Mutating a minibinder against a PITH domain-containing protein

The target is a PITH domain-containing protein from the fungal family Chytriomycetaceae, and the sequence used may be one domain of it. The site comprises a strand and loop near its N-terminus and the adjacent sheet face. The binder has 94 residues. Structures and outcomes are all computed, with effects on binding inferred from modelled complexes rather than measured.

Target sequence: MLLKSGTHNATVSRPARKINPSKSTRQIECLNQSDDHTVASIFGTDAKQFLESDVDEQIILVIPFNQVVKLHSLIISGPKDKAPKSIKTYINRATTLSFEEGESIEPIEVIDLSAVYIAEGDLVSATVPLRFVKYQSVSSITLFVGQNLGREETTVINRLALFGSPVEVTKNLAELKKDEHQH

Starting binder: MSLLEELKKKYSADEAAEILAKLLQEAIEKYIDDVEKIKEKYEEYAKDMIEIAKENDMDLQVIGKFKDKNGNNYNINILYEKDGKEISRFYKVN

Initially, the binder's first strand pairs with the target backbone between N9 and A16, its second helix covers target V12 and P15, and its second strand lies over target I75, T127 and F163. Each step mutates the best binder so far, called the template, and is compared with it.

The first step is L79Y, in the binder's second strand, where leucine rests against target I75 and F163. For binding, the mutation is predicted to be strongly detrimental. Tyrosine keeps those contacts and hydrogen-bonds to target R159, but binder E81 loses touch with target F163. The larger, more polar ring may fit this hydrophobic patch poorly.

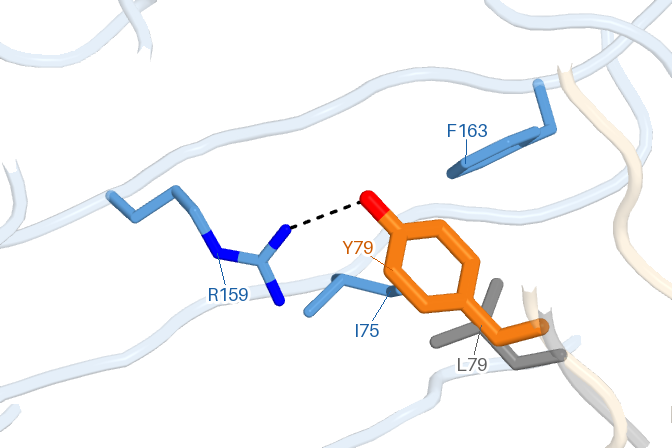
L79Y near target I75, R159 and F163, with the old side chain gray, the new one orange and target residues blue. In every panel, a dashed line is a polar contact in that particular model; the description keeps to bonds found in a majority of the models.

Step 2 is L24H+L79F+E81A. Besides L79, it replaces helix residue L24, which touches target V12, and E81, which meets target F163 and forms salt bridges with K18 and R159. The modelled interface is plausibly far less stable, and no reliable pose emerges. Polarity beside V12, another ring at position 79 and the removed charge could each contribute.

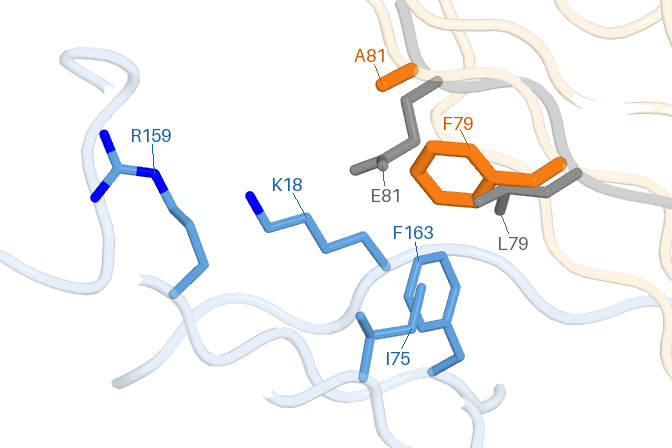
L79F and E81A with target K18, I75, R159 and F163.

Step 3 is Q61E, in the first strand. The glutamine pairs with the backbone of target A16, hydrogen-bonds to S73 and contacts F163. Per the model, the mutation probably boosts affinity, and it enters the template. Glutamate keeps the same partners, while binder N77 loses its hydrogen bond to target T127. These contacts do not explain the gain.

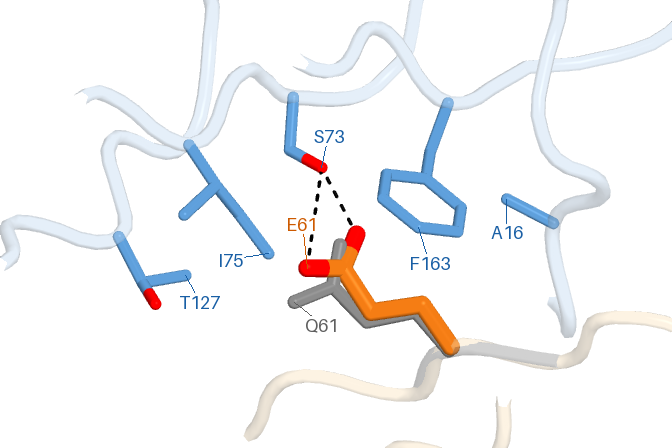
Q61E with target A16, S73, I75, T127 and F163.

Step 4 is A21S+D59I+K85A. Helix residue A21 lies against target P15, loop residue D59 against target K18, and K85 of the third strand pairs with target E120 near the like-charged R159. Introduced into the template, the set produces a large predicted loss in binding. The binder cannot be placed with confidence, perhaps because it sheds charges complementary to the target while putting a hydroxyl against a proline.

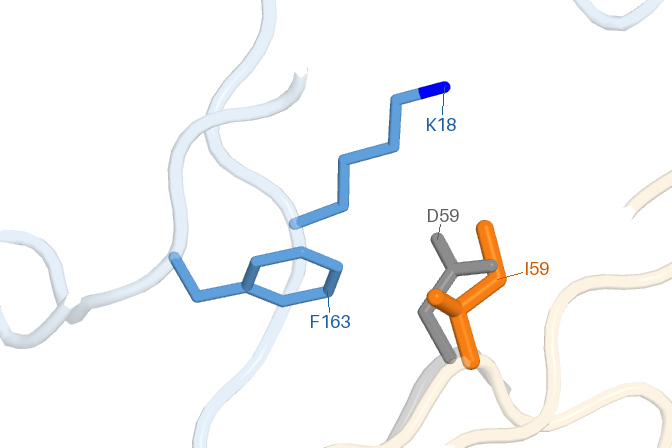
D59I with target K18 and F163.

Step 5, K85R, changes only the lysine that bridges to target E120. For binding, it is predicted to be neutral, and the template keeps lysine. Arginine preserves the salt bridge and hydrogen-bonds to target S77. Binder D83 gains a backbone hydrogen bond to target T45, while binder E81 loses target F163. Either basic residue seems adequate.

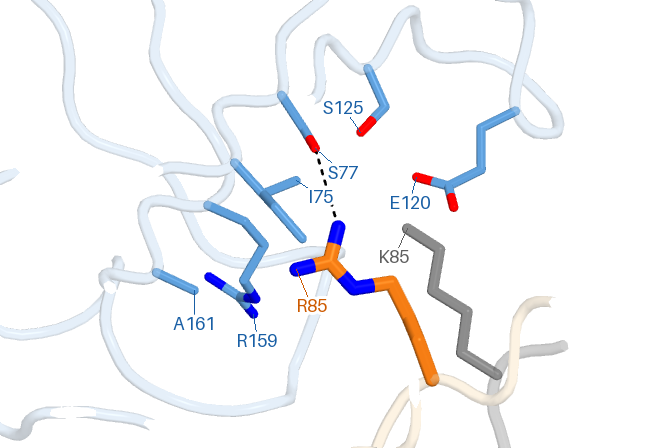
K85R with target S77, E120 and R159.

Step 6 is A21V+I28V+K65Y. A21 meets target P15, helix residue I28 grazes target A10 and V12, and K65 pairs with the backbone of target T11. The computed interface is plausibly much less stable. The binder shifts, with V21 meeting target P15 and A16, V28 brushing P15, and Y65 contacting target L2 instead of T11. Disrupted strand pairing is a likely cost, though its cause is not isolated.

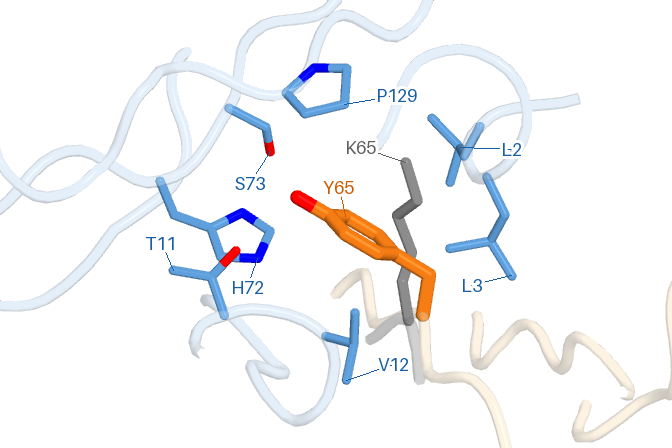
K65Y with target L2, T11 and V12, the old binder superposed on the new pose.

Step 7 is L24V+I63V+N77D. L24 touches target V12, and N77 only skims target T127. I63, in the first strand, makes backbone hydrogen bonds with target S13 and contacts T127 and P129. The model indicates that the set probably lowers affinity sharply. V24 still reaches V12 and D77 hydrogen-bonds to T127, but V63 no longer touches T127, and binder Q25 loses its packing against target T11. The shorter hydrophobic side chains may leave the interface loosely filled.

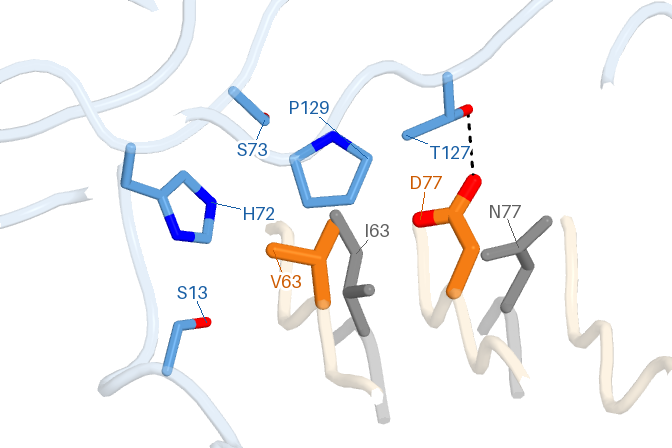
I63V and N77D with target S13, T127 and P129.

Step 8, I63H+G64Y+K65E, rewrites the strand segment that runs along target T11 to S13, where G64 makes only glancing contact with T11 and V12. The combination produces a large loss in predicted binding. No dependable pose is found. A tyrosine in the small space of a glycine might obstruct the pairing, although either neighboring mutation could also be responsible.

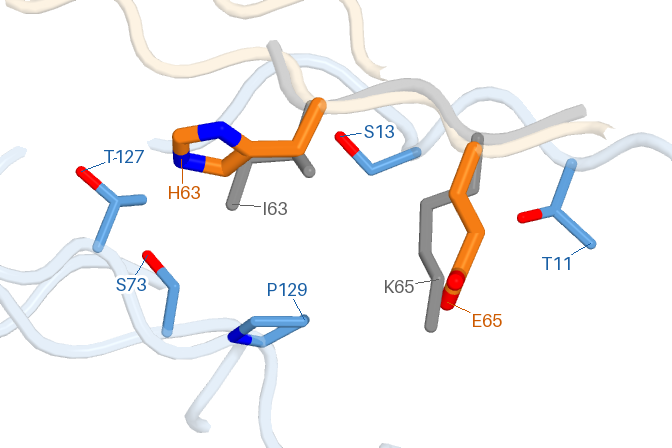
I63H and K65E with target T11, S13 and P129, the variant superposed on the earlier pose.

Step 9 is E18L. This helix glutamate forms a salt bridge with target R14 and touches P15. The mutation is neutral for modelled binding and is not retained. Leucine lies against both R14 and P15, so nonpolar contact may compensate for the lost ion pair.

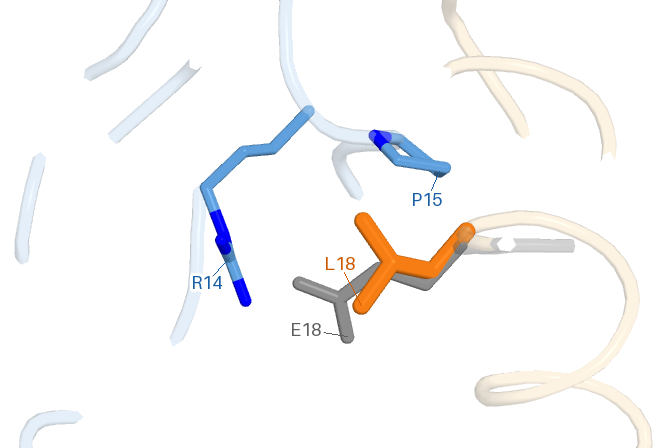
E18L with target R14 and P15.

Step 10 is A17V+A21I+E61S. Both helix alanines face target P15, while E61 engages target A16, S73 and F163. The predicted interface is plausibly far less stable. The old contacts persist and others appear, including binder I21 with target V12, so contacts alone do not explain the loss. As with A21V earlier, a branched side chain may crowd the helix against P15.

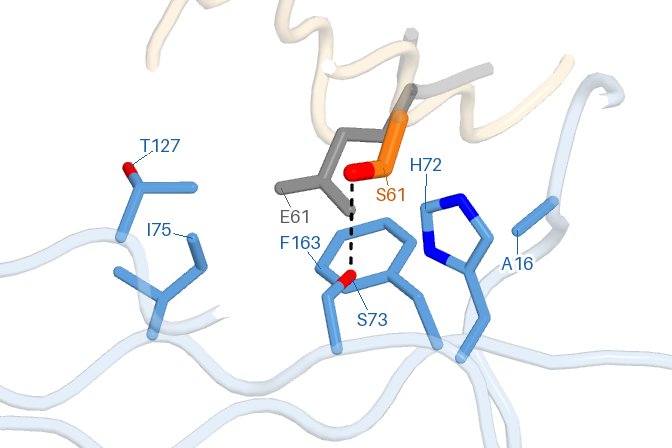
E61S with target A16, S73 and F163.

Step 11 is Q25L+K67T+K85R. Helix residue Q25 hydrogen-bonds to the backbone of target A10 and V12 and touches T11, K67 pairs with the backbone of target N9, and K85 bridges to target E120. Per the model, the set probably raises affinity, and all three mutations are carried forward. L25 nestles among target L3, K4, A10 and V12. T67 only brushes N9, R85 lacks the salt bridge in this structure, and binder D83 gains a backbone hydrogen bond to target T45. Since K85R alone is neutral, hydrophobic burial at position 25 is an attractive explanation, but it is not tested separately.

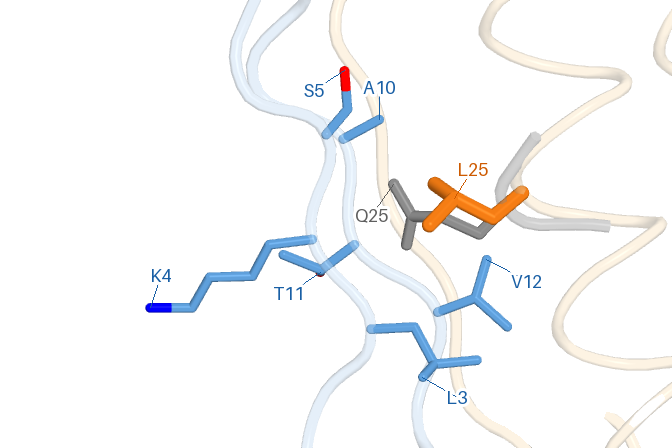
Q25L with target L3, K4, A10 and V12.

Step 12 is I32P+E61D+I63P. Loop residue I32 touches target H8, while E61 and I63 pair with target A16 and S13. In the template, these produce a large computed loss in binding. P32 meets target G6 instead, binder I28 and F66 reach target T7, and D61 keeps its partners. P63 stays bonded to S13 but loses target T127. Proline has no amide hydrogen and suits strands poorly, which may contribute.

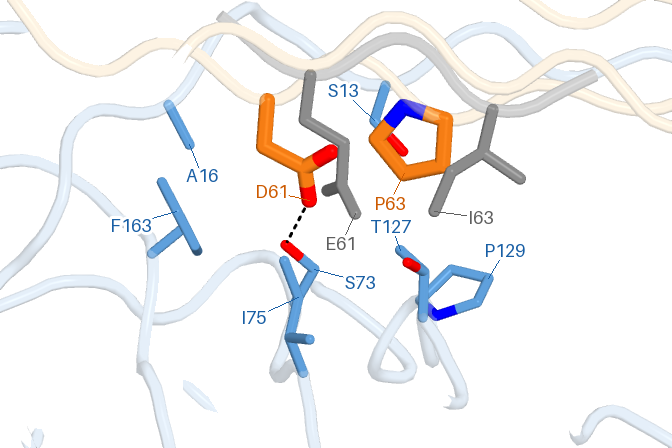
E61D and I63P with target S13, A16, S73, T127 and P129.

Step 13 is E61L+L79A+I87E. E61 hydrogen-bonds to target S73, L79 covers target I75 and F163, and third-strand I87 grazes target E120. For binding, the combination is predicted to be detrimental. L61 gives up the S73 bond and contacts target T127 and F163, E87 hydrogen-bonds to T127, and A79 has no stable partner. Uncovering the hydrophobic patch is one plausible cost.

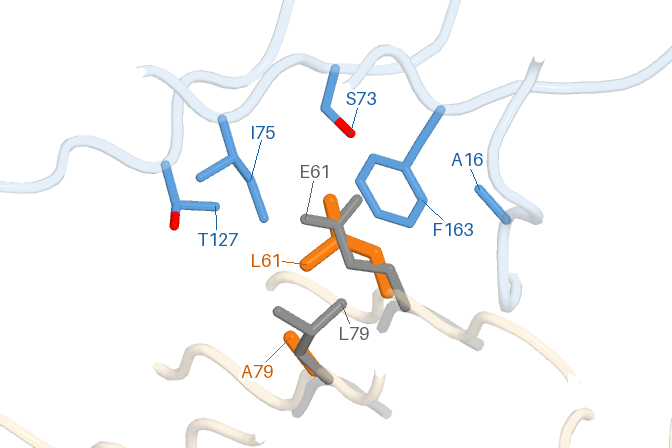
E61L and L79A with target S73, I75, T127 and F163.

Step 14 is E18D+K22Q+N77H. E18 pairs with target R14 and lies along it, while helix residue K22 and strand residue N77 lightly touch target L3 and T127, respectively. The modelled interface is plausibly less stable. D18 keeps the salt bridge without the packing, Q22 remains marginal, and H77 settles against T127. Binder D83 also loses its bond to target T45. Aspartate may be too short to cover R14 as glutamate and leucine do.

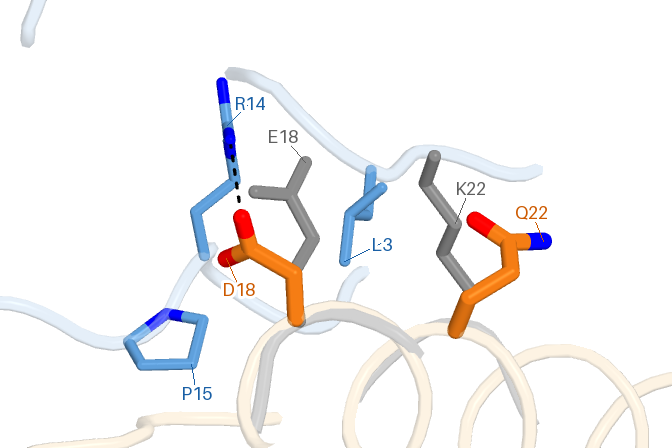
E18D and K22Q with target L3, R14 and P15.

Step 15 is L60F+E61L+N77H. First-strand L60 contacts target P15, E61 engages target A16, S73 and F163, and N77 skims target T127. According to the model, the set probably boosts affinity, and it becomes the template. F60 makes only faint contacts. L61 keeps the backbone pairing with A16 and trades the S73 bond for packing across target I75, T127 and F163, while H77 rests on T127. With binder L79 still present, the sheet face may be more fully covered. E61L and N77H each also occur in a losing set, so no mutation can take sole credit.

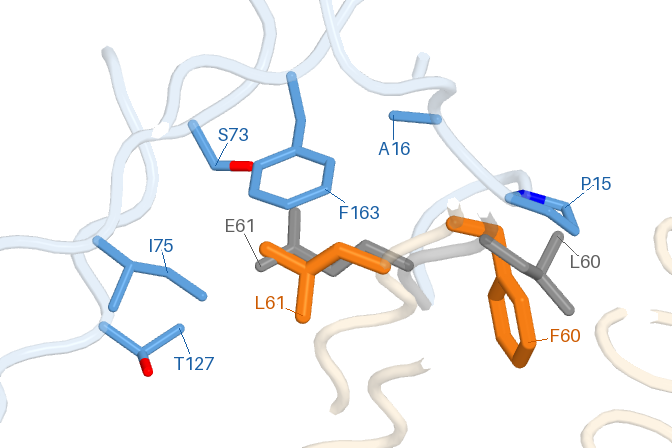
E61L and L60F with target P15, A16, I75, T127 and F163.

Step 16 is K22Y+E29M+R85N. In the current template, K22 lies against target L3, helix residue E29 hydrogen-bonds to target S5, and R85 bridges to target E120 and touches R159. Together the mutations produce a predicted loss in binding. Y22 hardly reaches L3, M29 touches S5 without bonding, and N85 merely grazes R159. Binder D59 also loses its backbone bond to target R17. The missing polar interactions probably contribute.

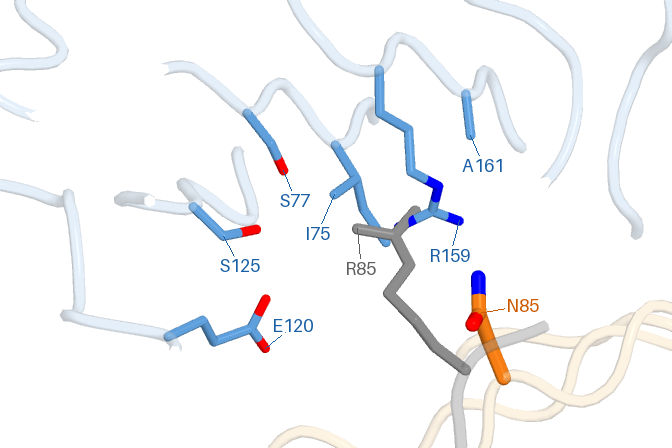
R85N with target S77, E120 and R159.

Step 17 is E18Y+K22N+L25N. E18 pairs with target R14, K22 touches target L3, and L25 sits among target L3, K4 and A10 to V12. The set is detrimental for computed binding. Y18 meets target R14 and P15 plus the C-terminal L173, L176 and K177, and N22 hydrogen-bonds to target E180. N25 bonds to target T11 and the V12 backbone but loses L3, K4 and A10. The new contacts apparently do not replace the lost packing.

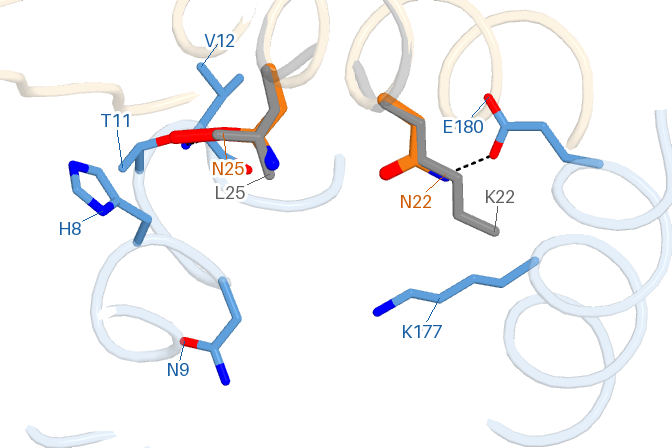
L25N and K22N with target T11, V12 and E180, the old binder superposed on the new pose.

The best design is the product of step 15, which differs from the start by Q25L+L60F+Q61L+K67T+N77H+K85R. It is predicted to bind far better than the starting design, and its interface is modelled with confidence.

Final binder: MSLLEELKKKYSADEAAEILAKLLLEAIEKYIDDVEKIKEKYEEYAKDMIEIAKENDMDFLVIGKFTDKNGNNYNIHILYEKDGREISRFYKVN

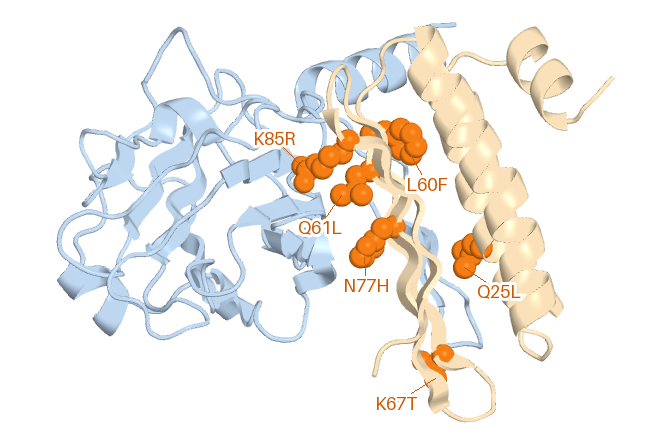
The final complex, with the target pale blue, the binder pale orange and side chains that differ from the start as orange spheres.

The predictions favor a binder whose positions 61, 63, 65 and 67 pair with the target backbone from N9 to A16, with isoleucine at 63 reaching target T127 and P129. On the sheet face, they favor leucines at binder 61 and 79 over target I75 and F163, accompanied by histidine at 77. In the helix, they favor leucines at 24 and 25 around target V12, the latter extending to L3, and small alanines at 17 and 21 against target P15. Around the rim, the favored design has a basic residue at 85 for target E120, E81 for target K18 and R159, and E29 for target S5, while position 18 accepts glutamate or leucine beside target R14.

The clearest single mutation to avoid is L79Y. On the weaker evidence of combined mutations, the predictions also disfavor phenylalanine or alanine at 79, larger residues facing target P15 from positions 17 and 21, small polar residues at 25 and 85, and proline or bulky rings at 63 to 65. Added hydrogen bonds do not reliably improve predicted binding when packing or strand pairing is disturbed.